Mutating an antibody Fv against a bacteriophage protein

The target is a bacteriophage protein from Burkholderiaceae: MSYELPRAAKLKKQVESKYIGLDAGRTHKAGKKVKVQRSPAEPGLFIIWFGKTEIAKVPALQLSETIEYIDGRPVL

The starting Fv, numbered sequentially along each chain, is: VH: QVQLQQWGAGLLKPSETLSLTCAVYGGSISSYAWSWIRQPPGKGLEWIGEISVGVKPNYNPSLKSRVTMSVDTSKNQFSLKVSSVTAADTAVYFCARVLGHSMALDVWGKGTTVTVSS VL: QSVLTQPPSASGTPGQRVSISCSGSSSNIGEMYVWWYQQLPGTAPKLLIFNDNKRPSGVPDRFSGSKSGTSASLAISGLRSEDEADYYCAAFDPVLFAKVFGTGTKVTVL

A model of the two together, with the target as the first chain:
């Protein structure tokens, strides 16, 4: 099964990111354009990419309150 | 300037556990992420994983079941263990520093040769 | 599983330009940064290029990186005998959630 690229989305609320591999990061406001993928390493988590080096990990149950896809795909 | 010094047992029998340590000089281990990379004789580089203080380690999926990395902040060191070794684990093992904003491996240890007897 | 693919060798005479390709996928090279490492014989790798085309301090400007689509390229202009080494591309792969290295290219100076 082919891997789907991280999908374009916007934040619905403020999210704290971390630089990948570090316990340090930034605050991003609602409306920020991001990319979202299902975590390949941690079942039940989604990864929000802020550019190419910062991420936030979000449980699947919290995803619909956190992001909306730019192409209108439902968050399930 | 940050420098890395690494050491560990160089000769192992099959089924033993590989254990390597990397000491960080000229900087705090808490300021960066740290990685292990290996290179079998005459072959290319393979990323093993990376760790930082306060962050769950990320391991190469092909090795994840056998790999453990740890950080000792009091000694300014990080470590690699690979369990149940076979001849396929024979390689030069490198430790390296990870730059947070680029994820690049910008400082490398000199390498430790590990041989697993057949 | 396919990693980043490089030609096994490349060669040139002193003063020539040599290019090394690195072929990946839409998920790694297409979406993420590419890094290049130089490994002189018997030594540890050294960071040569980061973030597709940036040089660390101390790396001569005759080394340059570029990227197009799912492929990246390292160019060495003004080839010198000290450039004889193995060269590896690398990238983060979001599908594997892991860093991956290219297959490596041995550059020979004739």
């Amino acid at each position: 099964m082919s891997y789907e690229l991280p999908r374009a989305a916007k934040l619905k609320k403020q999210v704290e990111s971390k630089y990948i591999g570090l316990d340090a990061g930034r605050t991003h406001k609602a409306g920020k354009k991001v990319k979202v993928q299902r975590s390949p390493a941690e079942p039940g988590l989604f990864i929000i990419w802020f550019g190419k080096t910062e991420i936030a990990k979000v449980p699947a149950l919290q995803l619909s309150e956190t992001i909306e896809y730019i192409d209108g795909r439902p968050v399930l | 300037q940050v420098q890395l010094q690494q050491w560990g047992a160089g000769l192992l029998k099959p089924s033993e556990t590989l254990s390597l340590t990397c000491a960080v000089y000229g900087g705090s281990i808490s300021s960066y992420a740290w990685s292990w990379i290996r290179q079998p004789p005459g072959k290319g580089l393979e990323w093993i994983g990376e760790i930082s203080v306060g962050v769950k380690p990320n391991y190469n999926p092909s090795l994840k079941s056998r790999v453990t990395m740890s950080v000792d902040t009091s000694k300014n060191q990080f470590s690699l263990k690979v369990s149940s070794v076979t001849a396929a684990d024979t390689a030069v093992y490198f430790c390296a520093r990870v730059l947070g904003h680029s994820m690049a491996l910008d400082v490398w240890g000199k390498g430790t040769t590990v041989t697993v007897s057949s | 599983q396919s990693v980043l693919t490089q030609p096994p060798s490349a060669s040139g005479t002193p003063g020539q330009r040599v290019s090394i390709s690195c072929s990946g996928s839409s998920s790694n090279i297409g979406e993420m940064y590419v890094w290049w490492y130089q490994q002189l014989p018997g030594t540890a790798p050294k960071l040569l290029i980061f973030n597709d085309n940036k040089r660390p301090s101390g790396v001569p400007d005759r080394f340059s990186g570029s990227k197009s689509g799912t492929s990246a390229s390292l160019a060495i202009s003004g080839l010198r005998s000290e450039d004889e080494a193995d060269y590896y591309c690398a990238a983060f792969d979001p599908v594997l959630f892991a860093k991956v290295f290219g297959t490596g290219t041995k550059v020979t100076v004739l």

None of these binders has been made or tested, so all structures and binding effects are predictions.

What does VH Ser52→Phe + VH His101→Arg + VL Pro94→Ile do to the starting design?

Result: The predicted effect is positive, and this mutant becomes the working design. VH Phe52 trades serine's hydrogen bond to the target Gly21 backbone for packing against target Gly21, Leu22 and Asp23. VH Arg101 lies against target Tyr19, as histidine does. VL Ile94 keeps a backbone hydrogen bond to target Gln37 and adds contacts with target Pro6 and Trp49. More buried nonpolar surface is a plausible cause, though no mutation is isolated.

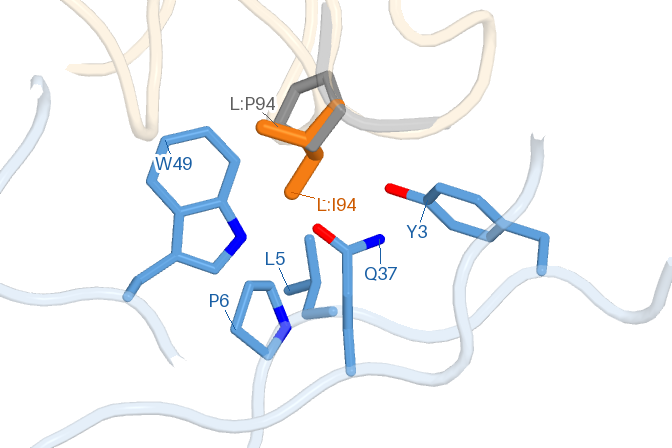
VL Pro94→Ile, old side chain gray and new orange, with target Tyr3, Leu5, Pro6, Gln37 and Trp49 in blue. Here and below, any dashes link polar atoms that lie close in one sampled model; the text follows the consensus of the predictions, so the two can differ.

How does VH Tyr32→Arg + VH Phe52→Tyr + VL Phe92→Leu compare with the working design?

Result: It is predicted to be deleterious and is set aside. VH residue 32 only grazes target Leu22 either way, and VH Tyr52 retains phenylalanine's contacts. VL Leu92, however, scarcely reaches target Trp49, which suggests that losing the contact between two aromatic rings is costly.

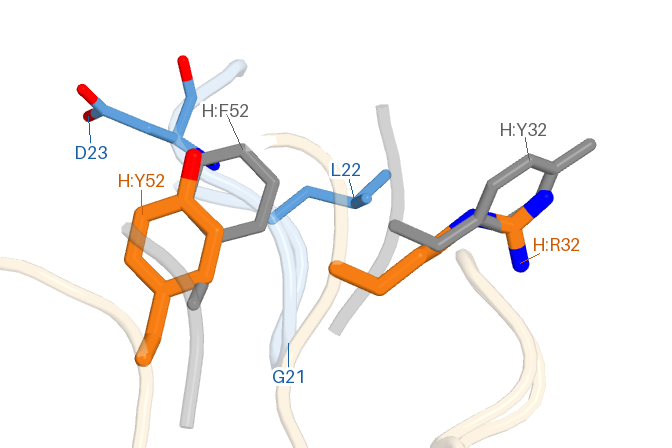
VH Phe52→Tyr + VH Tyr32→Arg near target Gly21, Leu22 and Asp23.

What follows from VH Val55→Thr + VL Ser26→Gly + VL Phe92→Leu?

Result: The predicted effect is negative, so the working design stands. VH Thr55 loses valine's contact with target Asp23, VL Gly26 has no side chain to rest on target Leu5, and VL Leu92 only brushes target Ile20 and Trp49. Any of these looser fits could contribute.

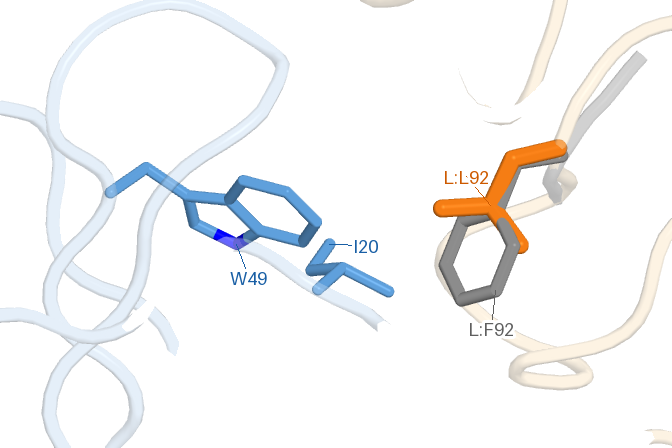
VL Phe92→Leu beside target Ile20 and Trp49.

How does VH Ala33→Ser + VL Tyr33→Phe + VL Phe92→Trp fare?

Result: This mutant is predicted to be strongly deleterious and is dropped. VH Ser33 turns a marginal contact with target Gly21 into packing and a hydrogen bond to its backbone. VL Phe33 still meets target Lys52 and Thr53, and VL Trp92 still meets target Trp49. The contacts do not explain the loss.

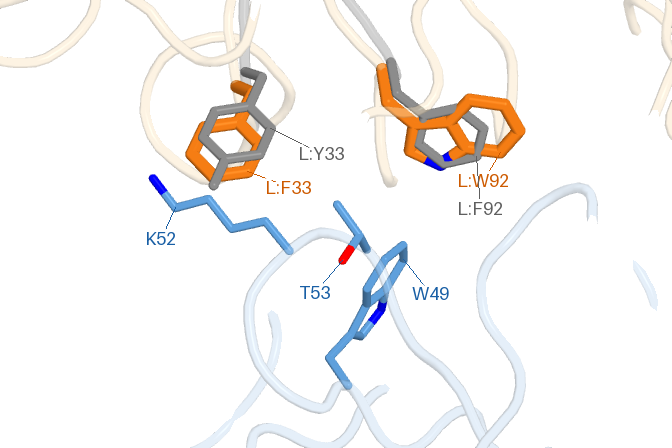
VL Tyr33→Phe + VL Phe92→Trp with target Trp49, Lys52 and Thr53.

What happens with VH Ala33→Gln + VL Ser26→Met + VL Met32→Asp?

Result: The predicted effect is strongly negative, and nothing is kept. The complex cannot be modelled reliably, leaving the new contacts unknown. Aspartate may replace VL Met32 poorly against target Trp49 and Lys52, or VH Gln33 may crowd target Gly21 and Leu22.

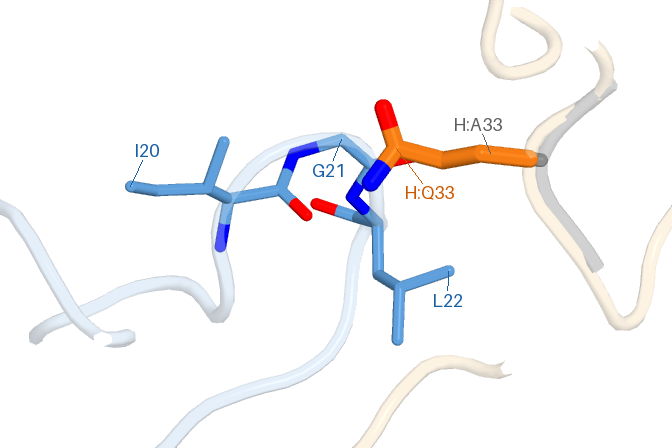
VH Ala33→Gln, laid onto the working design's pose, near target Ile20, Gly21 and Leu22.

What is the effect of VL Glu31→Leu + VL Val95→Lys?

Result: The pair is predicted to be neutral and is not adopted. VL Leu31 exchanges a salt bridge with target Lys35 for packing against target Pro6. VL Lys95 retains valine's contact with target Tyr3, while VH Phe52 loses target Gly21. Gains and losses may cancel.

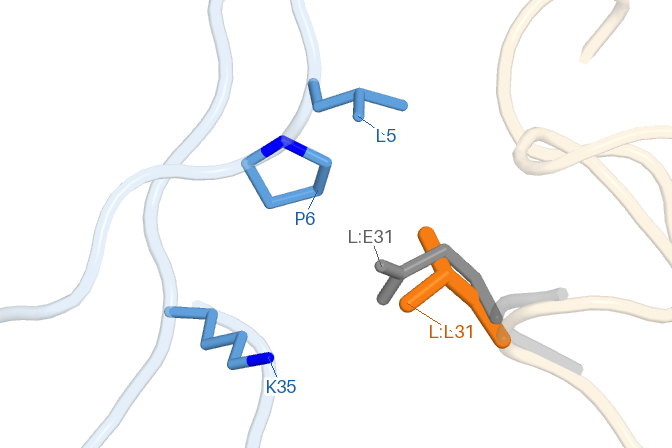
VL Glu31→Leu with target Leu5, Pro6 and Lys35.

What comes of VL Ser27→Arg + VL Met32→Leu + VL Tyr33→Gln?

Result: A strongly negative effect is predicted, and the working design stays. VL residue 27 remains at the fringe of target Leu5, and VL Leu32 keeps methionine's partners. VL Gln33 holds target Lys52 but loses target Thr53, so tyrosine's broad ring may cover this loop better.

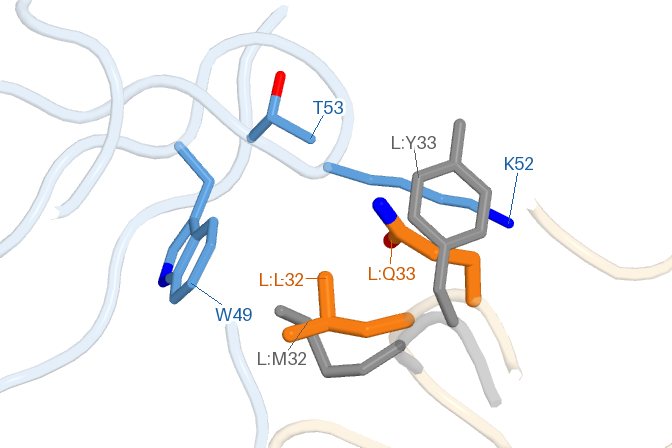
VL Met32→Leu + VL Tyr33→Gln beside target Trp49, Lys52 and Thr53.

How does the design respond to VH Tyr32→Ile + VL Met32→Trp?

Result: The mutant is predicted to be strongly deleterious and is discarded. No dependable binding geometry emerges. VH Tyr32 hardly engages the target, so suspicion falls on VL Trp32, whose rigid rings may not fit where flexible methionine lies against target Trp49 and Lys52.

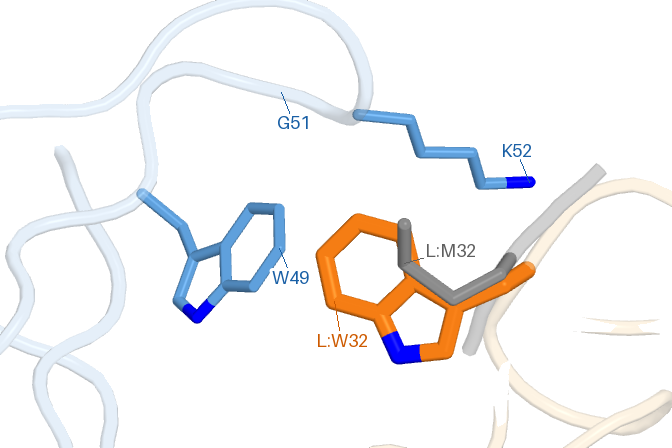
VL Met32→Trp with target Trp49, Gly51 and Lys52.

What does VH Tyr32→Arg + VH Gly100→His + VL Val95→Ile do?

Result: It is predicted to be beneficial, and all three mutations enter the working design. Both VH positions lose their faint contact with target Leu22, and VH Phe52 slips off target Gly21. VL Ile95 rests on target Tyr3, like valine. Its extra carbon may improve that fit, but the contacts offer no clear explanation.

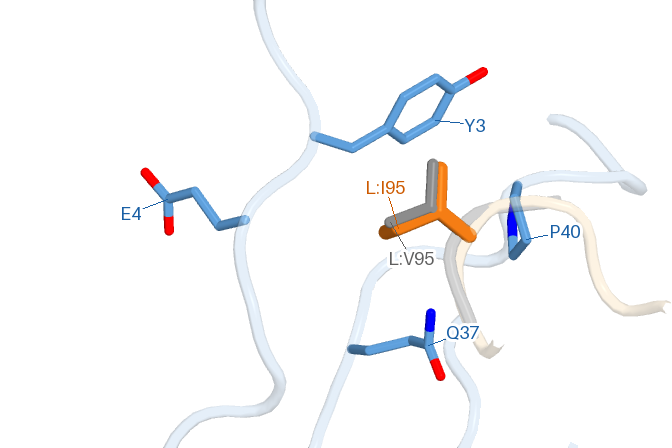
VL Val95→Ile near target Tyr3, Glu4, Gln37 and Pro40.

What follows from VH Phe52→Tyr + VH Arg101→Gly + VL Ile94→Pro?

Result: The predicted effect is strongly negative, and the mutant is dropped. VH Tyr52 keeps the same partners, but VH Gly101 gives up target Tyr19 and merely skims target Thr53. VL Pro94 retains the hydrogen bond to target Gln37 while losing target Pro6 and Trp49, and VL Ser26 loses target Leu5. Reduced packing is the likely cause.

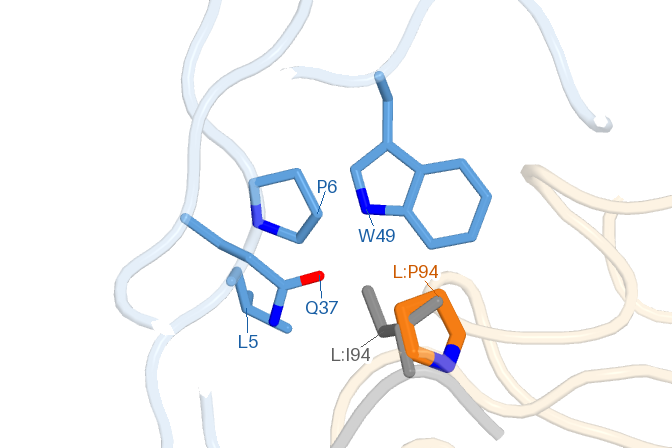
VL Ile94→Pro with target Leu5, Pro6, Gln37 and Trp49.

How does VL Ile94→Glu + VL Phe97→Tyr fare?

Result: The pair is predicted to be strongly deleterious and is rejected. The Fv's placement becomes uncertain. In the working design, VL Ile94 meets target Pro6 and Trp49, and VL Phe97 meets target Pro40 and Ile47. Burying a charge or a hydroxyl against these nonpolar residues may be unfavorable.

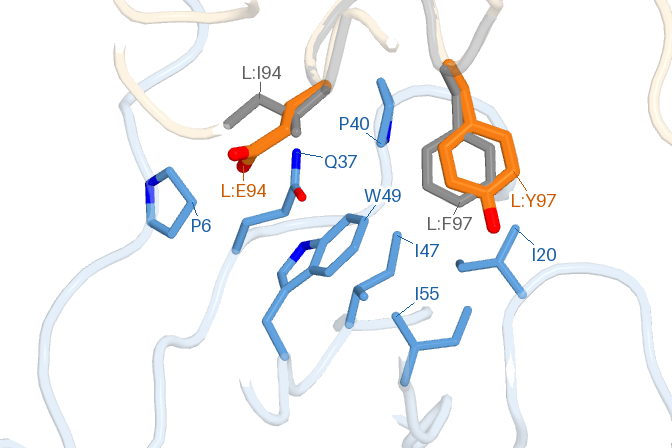
VL Ile94→Glu + VL Phe97→Tyr, laid onto the working design's pose, near target Pro6, Pro40, Ile47 and Trp49.

What happens with VH Ala33→Gly + VL Ser26→Ala?

Result: A negative effect is predicted, so neither is kept. VL Ala26 preserves the contact with target Leu5, VH Gly33 loses a light touch on target Leu22, and VH Phe52 regains target Gly21. These shifts explain little, although glycine might loosen its loop.

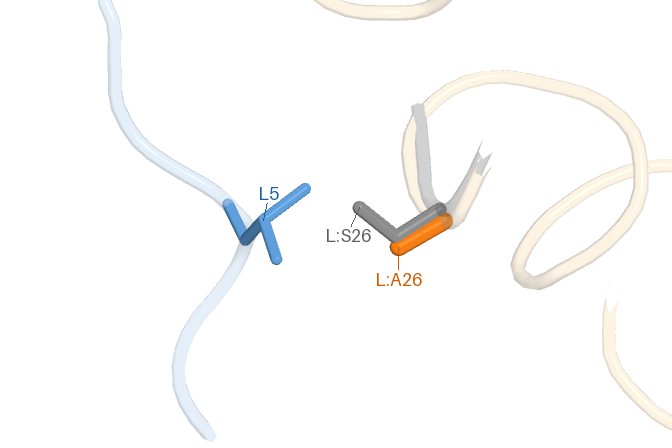
VL Ser26→Ala beside target Leu5.

What is the effect of VL Glu31→Leu + VL Ile94→Phe?

Result: It is predicted to be strongly negative, leaving the working design unchanged. VL Leu31 loses both the salt bridge to target Lys35 and close contact with target Pro6. VL Ser26 loses target Leu5, though VH Phe52 regains target Gly21. VL Phe94 keeps isoleucine's partners, but since VL Leu31 also occurs in a neutral mutant, the bulkier ring may be displacing its neighbors.

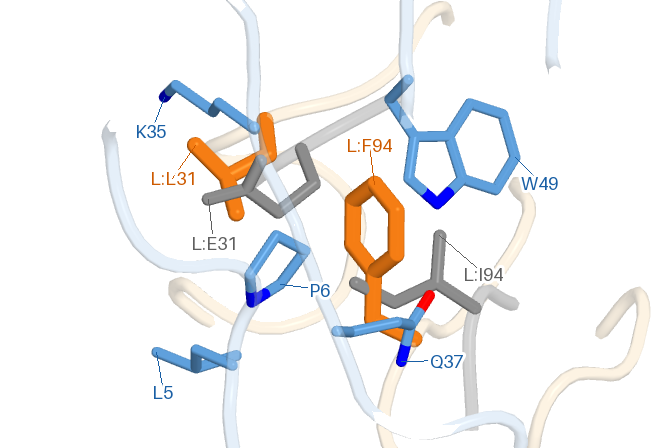
VL Glu31→Leu + VL Ile94→Phe with target Leu5, Pro6, Lys35, Gln37 and Trp49.

What comes of VH Phe52→Arg + VH Val55→Ile + VL Phe92→Ile?

Result: This mutant is predicted to be strongly deleterious and is set aside. Its modelled complex is too uncertain to interpret. The cost may come from removing two rings, VH Phe52 from target Leu22 and Asp23, and VL Phe92 from target Trp49.

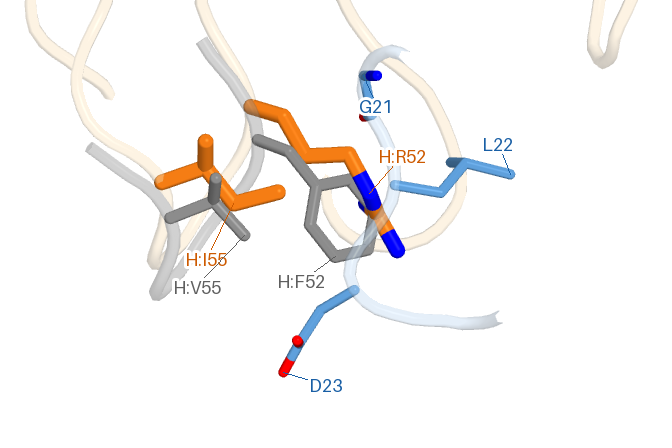
VH Phe52→Arg + VH Val55→Ile near target Gly21, Leu22 and Asp23.

How does the design respond to VH Ala33→Asn + VL Ile95→Ala?

Result: The predicted effect is strongly negative, and the pair is discarded. VH Asn33 settles against target Gly21, VH His100 gains target Leu22, and VL Phe97 exchanges target Pro40 for target Trp49. VL Ala95 still reaches target Tyr3, perhaps covering less of it, but the contacts do not account for so large a loss.

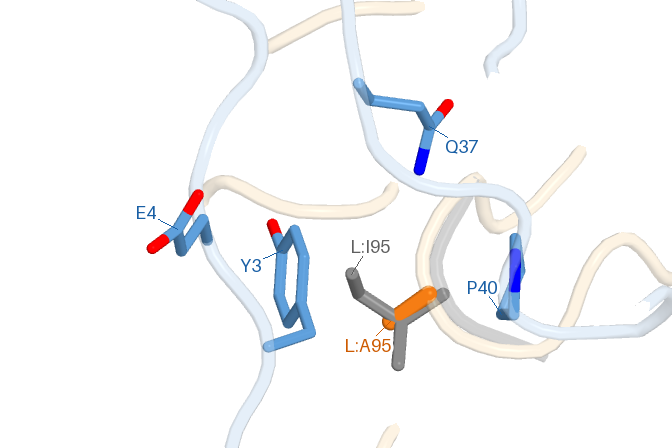
VL Ile95→Ala with target Tyr3, Glu4, Gln37 and Pro40.

What does VH Ala33→Pro + VL Ser27→Asp do?

Result: It is predicted to be neutral, so the working design stands. VH Pro33, Val55 and His100 all close on target Leu22, and VH His100 takes over target Tyr19 from VH Arg101. VL residue 27 stays peripheral to target Leu5, while VL Phe97 loses target Pro40, possibly offsetting the gains.

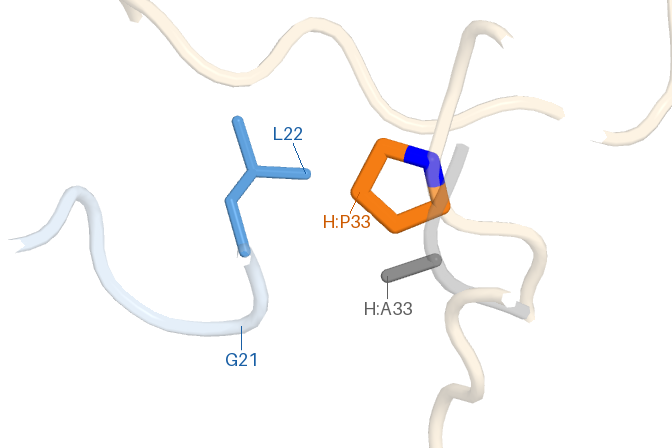
VH Ala33→Pro beside target Gly21 and Leu22.

How does VL Ser26→Pro + VL Phe97→Trp fare?

Result: The predicted effect is positive, and both mutations join the working design. VL Pro26 maintains the contact with target Leu5. VL Trp97 keeps target Pro40 and Ile47 and extends to target Ala41 and Trp49. The larger ring plausibly fills this nonpolar patch better, though proline may also help by stiffening its loop.

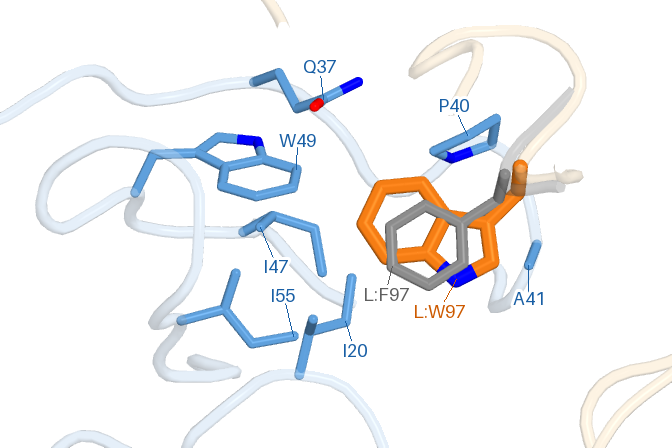
VL Phe97→Trp among target Ile20, Pro40, Ala41, Ile47 and Trp49.

What happens with VH Glu50→Asp + VH Arg101→Leu + VL Ile95→Leu?

Result: The mutant is predicted to be neutral and is not adopted. VH Asp50 loses only a glancing contact with target Gly21, and VL Trp97 gains target Ile55. VH Leu101 and VL Leu95 retain target Tyr19 and Tyr3 respectively, suggesting that covering these rings matters more than the exact side chain.

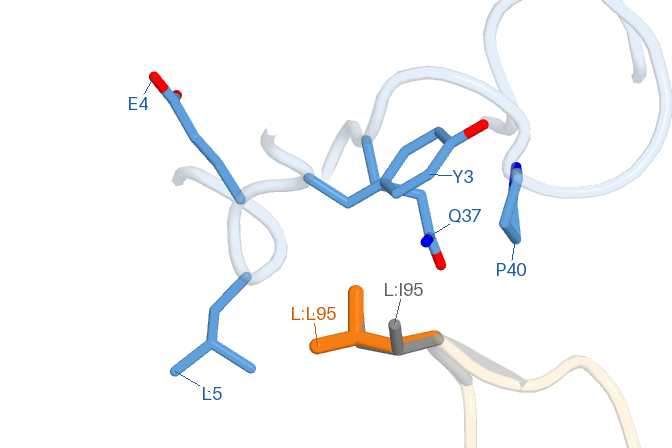
VL Ile95→Leu near target Tyr3, Glu4, Leu5, Gln37 and Pro40.

The best design carries VH Tyr32→Arg + VH Ser52→Phe + VH Gly100→His + VH His101→Arg + VL Ser26→Pro + VL Pro94→Ile + VL Val95→Ile + VL Phe97→Trp. Relative to the start, the predicted effect is strongly positive, and the interface is modelled with confidence. Its sequence is: VH: QVQLQQWGAGLLKPSETLSLTCAVYGGSISSRAWSWIRQPPGKGLEWIGEIFVGVKPNYNPSLKSRVTMSVDTSKNQFSLKVSSVTAADTAVYFCARVLHRSMALDVWGKGTTVTVSS VL: QSVLTQPPSASGTPGQRVSISCSGSPSNIGEMYVWWYQQLPGTAPKLLIFNDNKRPSGVPDRFSGSKSGTSASLAISGLRSEDEADYYCAAFDIILWAKVFGTGTKVTVL

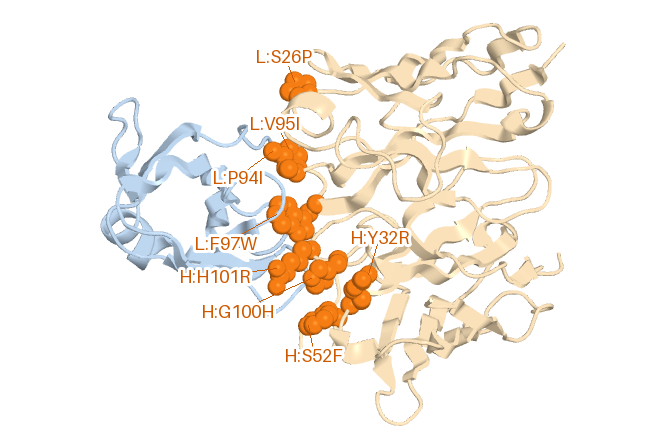
The final complex, with the target pale blue, the binder pale orange and side chains that differ from the start as orange spheres.

The predictions favor broad nonpolar packing around target Trp49, chiefly from the third VL hypervariable loop. That means VL Phe92 against target Ile20 and Trp49, VL Ile94 against target Pro6 and Trp49 with a backbone hydrogen bond to target Gln37, and VL Trp97 across target Pro40, Ala41, Ile47 and Trp49. Flexible VL Met32 and aromatic VL Tyr33 extend this surface to target Lys52 and Thr53, while VL Pro26 covers target Leu5. VH contributes a ring at position 52 over target Leu22 and Asp23, and VH Met103 against target Ile20.

Other sites appear more permissive. Target Tyr3 accepts several side chains larger than alanine at VL 95, target Tyr19 accepts arginine or leucine at VH 101, and the salt bridge from VL Glu31 to target Lys35 can be traded for packing in one setting.

Because the mutations come in groups, each preference is an inference. With that caution, the predictions favor avoiding replacements of VL Met32, Tyr33 or Phe92, an acidic residue or a ring at VL 94, and the trimming of VL 95 to alanine or VH 101 to glycine.